Q: The target is a nucleotidyltransferase domain-containing protein from Lachnospiraceae.

Target sequence: MTAQVSKIVENDFRKRLERVLYLIESYGIRYSEIGVFGSYARNDYVAASDIDLCIITDYRPGLKVSGSLREDAEELNVDIVWITPDSFQNSDSRFMTNIRKDYRRVA

Starting nanobody, numbered sequentially along the chain: EVQLVESGGGLVQAGESLRLSCAASGSLSRINSMGWYRQPPGKQREGVAAISSDGRAVYAESVKGRFAISKANAKNTVYLQMNSLRPEDTAVYYCKVVDDDNVYWGQGTQVTVSS

A: All structures here are computed, so every effect on binding is a prediction rather than a measurement.

Q: True or false: relative to the starting design, R56E is predicted to favor binding.

A: False; it is predicted to disfavor binding heavily. The binder's R56, in CDR2, forms a salt bridge with the target's E25. Glutamate reverses the charge, probably turning attraction into repulsion, and no reliable bound arrangement emerges.

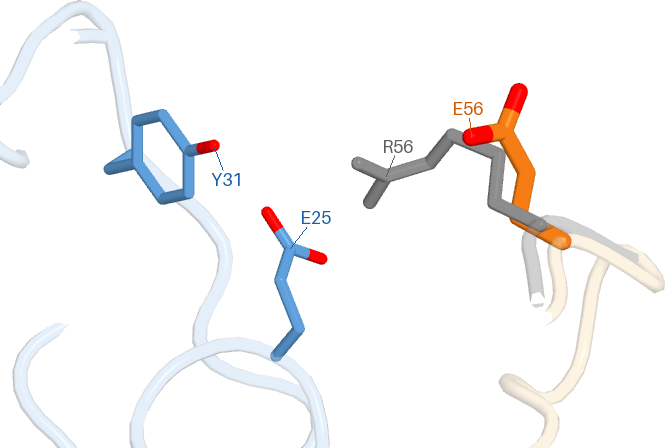
R56E beside the target's E25 and Y31, with the old side chain gray, the new one orange and target residues blue. These views use one predicted model apiece and draw its polar contacts as dashes; only those that persist from model to model count as bonds in the text.

Q: Is the design with N32L and N102D expected to bind worse?

A: No, better, and both mutations carry forward. In CDR1, position 32 only grazes the target's Y27 and G28 with either side chain. In CDR3, N102 brushes the target's K64 and V65, whereas D102 rests against K64 and forms a salt bridge with it. That pairing is a plausible cause, but the two mutations arrive together.

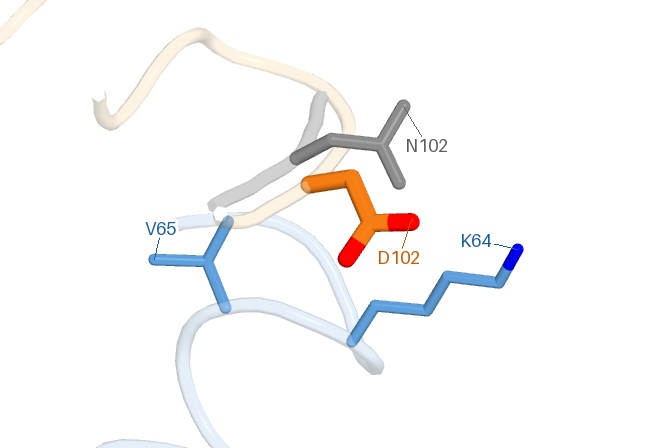
N102D with the target's K64 and V65.

Q: Judge the design with V58N and D100S: does predicted binding drop?

A: Yes, steeply. Position 58, in CDR2, still lies against the target's Y22 and E25, and position 100, in CDR3, still skims its G62 and V65. Polar asparagine may suit the tyrosine ring less than valine does, but neither mutation can be singled out.

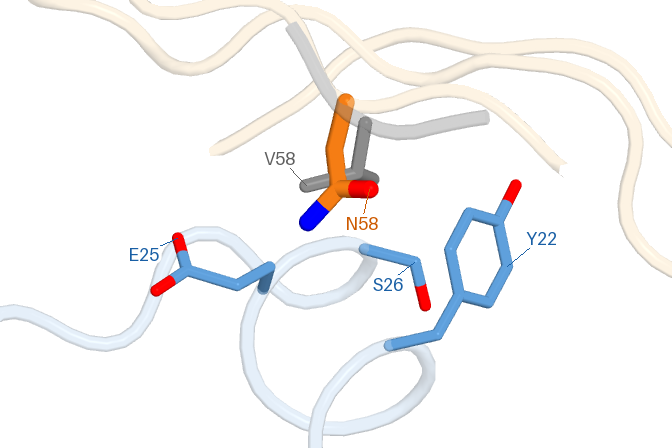
V58N with the target's Y22, E25 and S26.

Q: In predicted binding, is D102F an improvement or a regression over the best design so far?

A: A regression. Phenylalanine still leans on the target's K64 but cannot form the salt bridge, which suggests that the negative charge contributes more than contact alone.

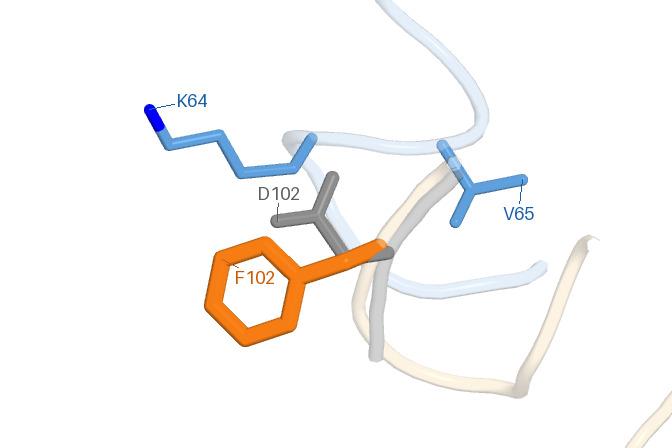
D102F with the target's K64 and V65.

Q: True or false: S33F should favor binding in the model.

A: False; predicted binding is far worse. The binder's S33, in CDR1, hydrogen-bonds to the backbone of the target's S26 and sits against its Y27. With phenylalanine, the model finds no trustworthy placement. The ring lacks the hydroxyl and may be too bulky.

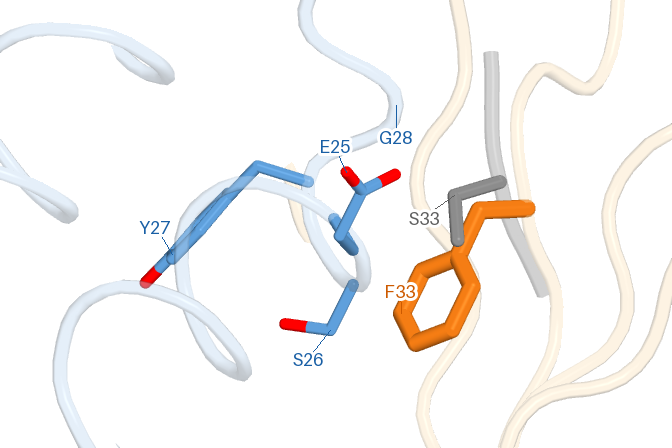
S33F with the target's E25, S26, Y27 and G28.

Q: Is the R56K design predicted to bind worse?

A: No, about equally. Lysine preserves the salt bridge with the target's E25, so either positive side chain seems to serve. The best design so far keeps R56.

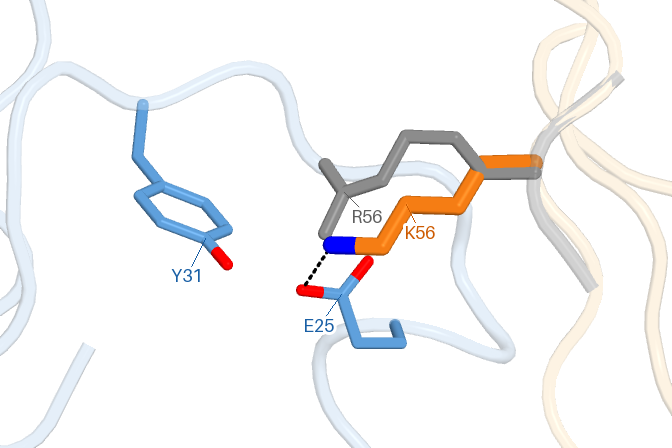
R56K with the target's E25 and Y31.

Q: Judge V103I: does computed binding fall?

A: No, it climbs, and the mutation is kept. This CDR3 position touches the target's Y27 and V65 before and after, and isoleucine's extra carbon may fill that hydrophobic patch better.

Elsewhere, the binder's V58 gains contact with the target's S26, and its D100 forms a backbone-to-backbone hydrogen bond with the target's G62. The binder's V48 loses a backbone hydrogen bond to the target's Y22, and its K96 no longer rests on Y27.

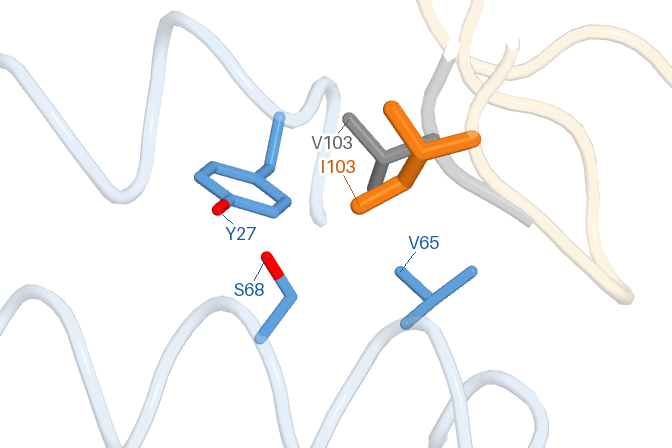
V103I with the target's Y27, V65 and S68.

Q: Is V98Y a predicted improvement or a regression?

A: A regression. V98, in CDR3, nestles against the target's Y27 and V65, while tyrosine touches S26 and Y27 instead. The binder's S33 and I103 also lose contact with Y27, so the large ring may displace its neighbors.

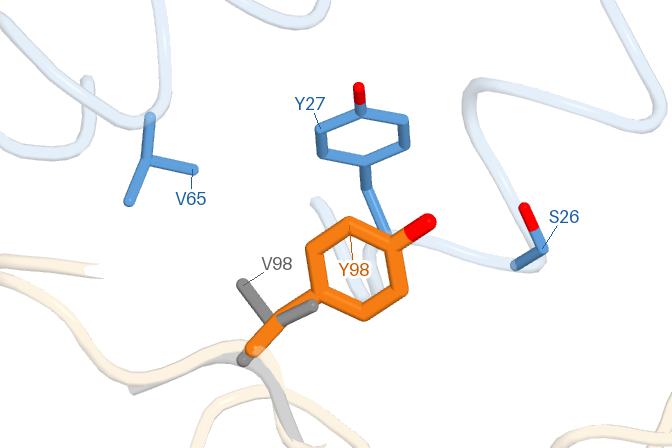
V98Y with the target's S26, Y27 and V65.

Q: True or false: compared with the best design so far, V58I is expected to favor binding.

A: False; it is expected to disfavor binding. Isoleucine meets the same target residues as valine, Y22, E25 and S26, so the contacts do not explain the decline. There may be little room for an extra carbon.

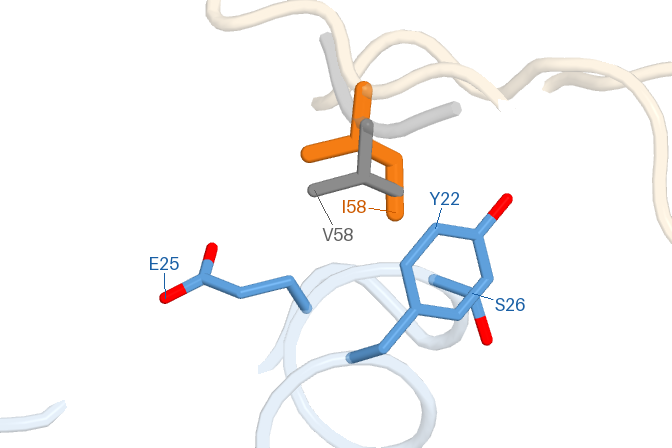
V58I with the target's Y22, E25 and S26.

Q: Does the model have V58A binding worse?

A: Yes, much worse. Alanine still reaches the target's Y22 but loses E25 and S26. With isoleucine also falling short, this spot on the target's helix appears to prefer valine's size and shape.

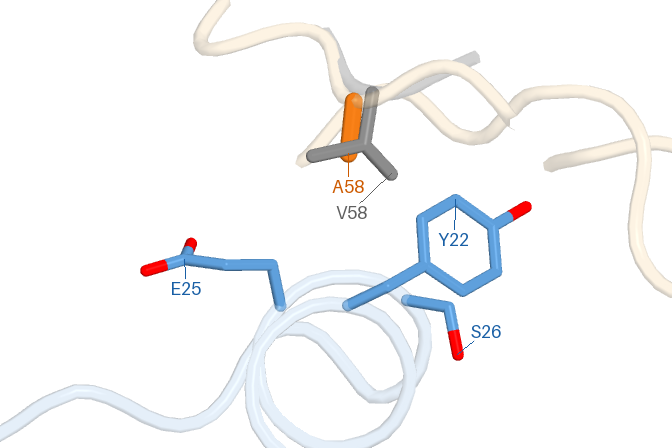
V58A with the target's Y22, E25 and S26.

Q: Judge L32P: does predicted binding drop?

A: Yes, it drops. In the best design so far, L32 lies against the target's G28, whereas proline makes no lasting contact. The binder's S33 loses the target's Y27, and its V58 loses S26.

New hydrogen bonds link the binder's S33 to the target's E25 backbone and its W36 backbone to the target's Y22, which the binder's Y37 now touches. Like-charged R30 residues, one on each chain, also separate. These gains evidently do not compensate, perhaps because proline constrains CDR1 and shifts the fit.

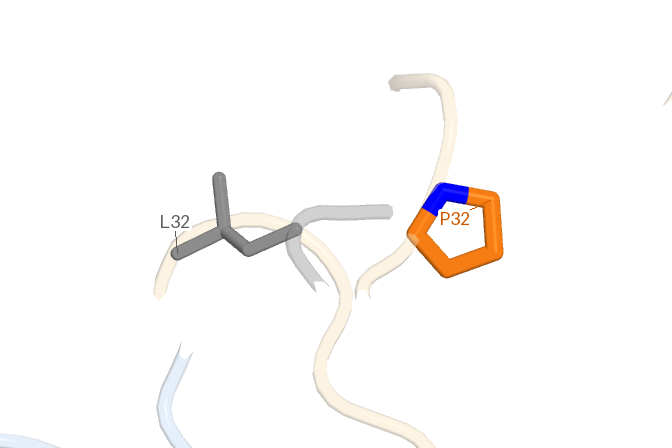
L32P, with the old binder laid onto the new pose and no target residue near enough to draw.

Q: For modeled binding, is S52H an improvement or a regression?

A: A large regression. S52, in CDR2, hardly reaches the target's G28. Histidine presses against E25 and G28 and hydrogen-bonds to E25's side chain and backbone. The binder's Y37 and V48 also gain hydrogen bonds, to the target's S26 and Y22 respectively.

However, the binder's V58 loses S26, and its D102 no longer rests against the target's K64. The new bonds may come at the expense of the wider fit.

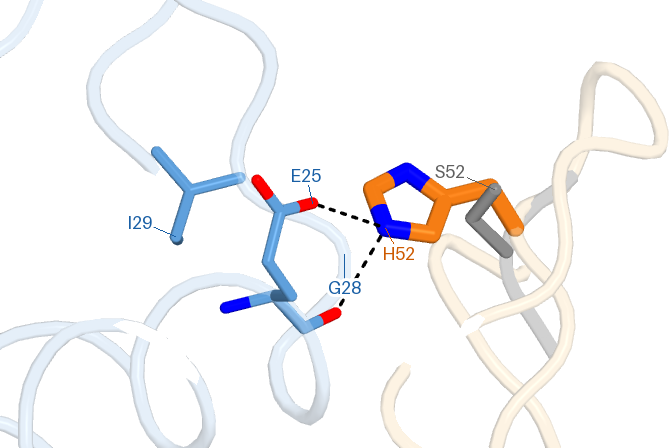
S52H with the target's E25, G28 and I29.

Q: True or false: L32F with D102N is predicted to favor binding.

A: False; the pair is predicted to disfavor it strongly. Position 32 trades the target's G28 for P61, while position 102 trades its salt bridge and packing with the target's K64 for a hydrogen bond. Losing the charge is consistent with the D102F result, but L32F may contribute too.

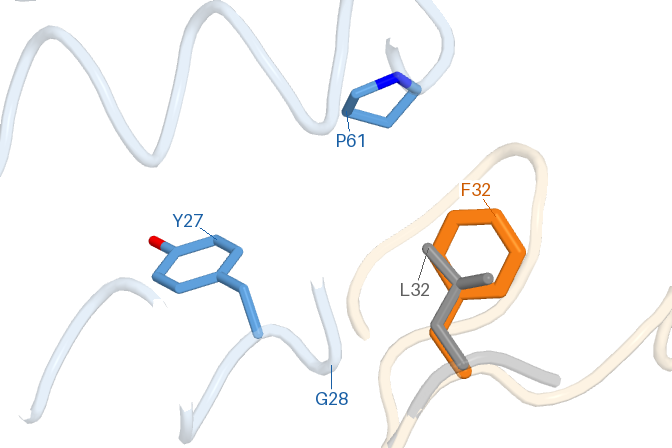
L32F with the target's Y27, G28 and P61.

Q: Is the S33G design expected to bind worse?

A: Yes, far worse. Glycine gives up serine's hydrogen bond and only brushes the target's S26, Y27 and G28. The binder's W36 and Y37 gain contacts with the target's Y22, and Y37 bonds to S26, but its V58 loses S26 and its D100 loses the bond to the target's G62. Since phenylalanine also fares badly, a small side chain with a hydroxyl seems to matter.

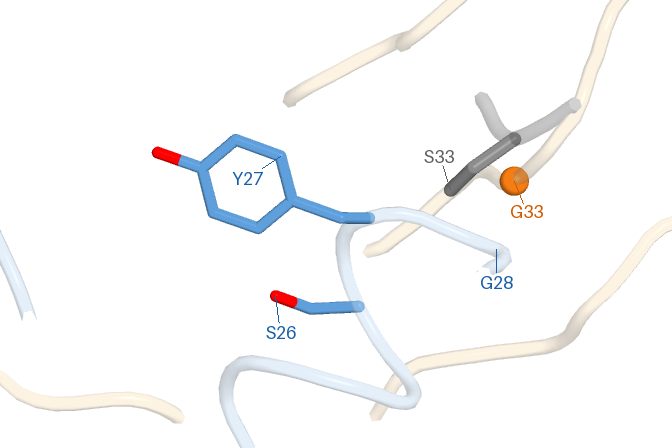
S33G with the target's S26, Y27 and G28.

Q: Judge D99N: does computed binding decline?

A: No, it holds about steady. Either side chain at this CDR3 position only grazes the target's V65, so the charge seems dispensable. The binder's D102 loses its packing against the target's K64 but keeps the salt bridge. D99 stays.

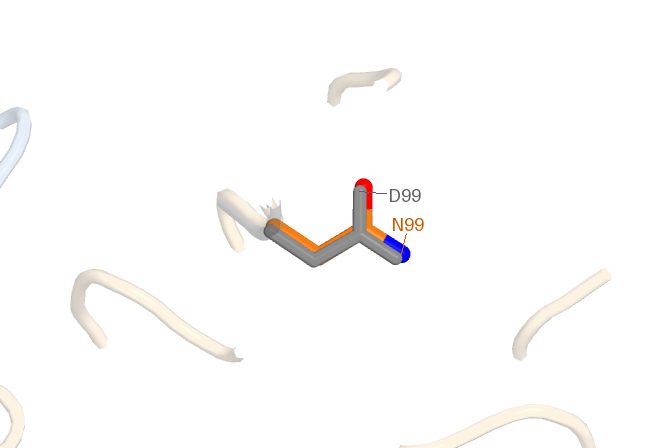
D99N, with no target residue near enough to draw.

Q: Is D100Q a predicted improvement or a regression over the best design so far?

A: An improvement, and it is kept. Both residues bond to the target's G62 through the backbone, so no new contact explains the gain. The binder's S33 loses contact with the target's Y27, while the two R30 residues move apart, which may ease repulsion.

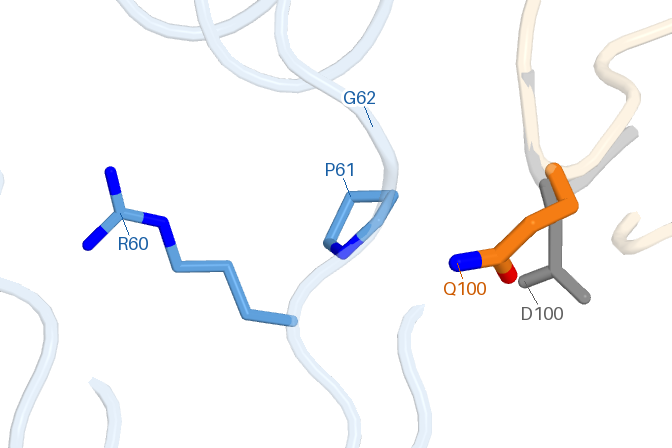
D100Q with the target's R60, P61 and G62.

Q: Which design is best overall?

A: The one carrying N32L, D100Q, N102D and V103I. Its interface is modeled with confidence, and it is predicted to bind far better than the start.

Final sequence: EVQLVESGGGLVQAGESLRLSCAASGSLSRILSMGWYRQPPGKQREGVAAISSDGRAVYAESVKGRFAISKANAKNTVYLQMNSLRPEDTAVYYCKVVDQDDIYWGQGTQVTVSS

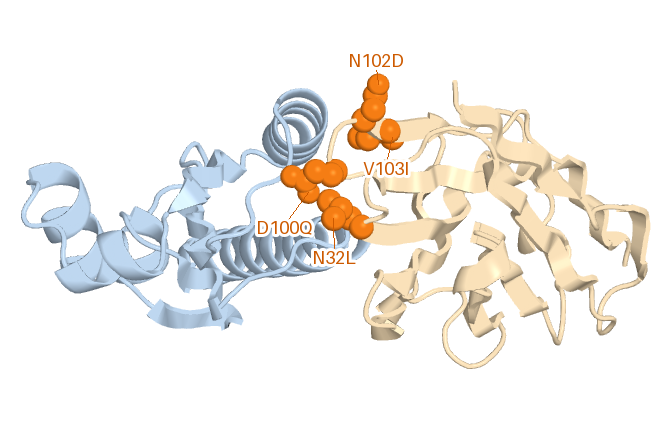
The whole final complex, with the target pale blue, the binder pale orange and side chains that differ from the start as orange spheres.

Q: What does this target want from a binder?

A: The predictions favor two salt bridges: arginine or lysine at binder position 56 for the target's E25, and aspartate at 102 for its K64. They favor closely sized hydrophobic side chains, with valine at 58 against the target's Y22, E25 and S26, valine at 98 against Y27, and isoleucine at 103 against Y27 and V65.

Small residues sit by the target's S26, where the binder's S33 bonds to the backbone and its A50, never varied, makes contact. Along the target's loops, the favored design has leucine at 32 against G28 and glutamine at 100, whose backbone bonds to G62.

The predictions disfavor reversing the charge at binder position 56 or removing it at 102, placing phenylalanine at 33, histidine at 52 or tyrosine at 98, making 58 larger or smaller, and putting proline at 32 or glycine at 33.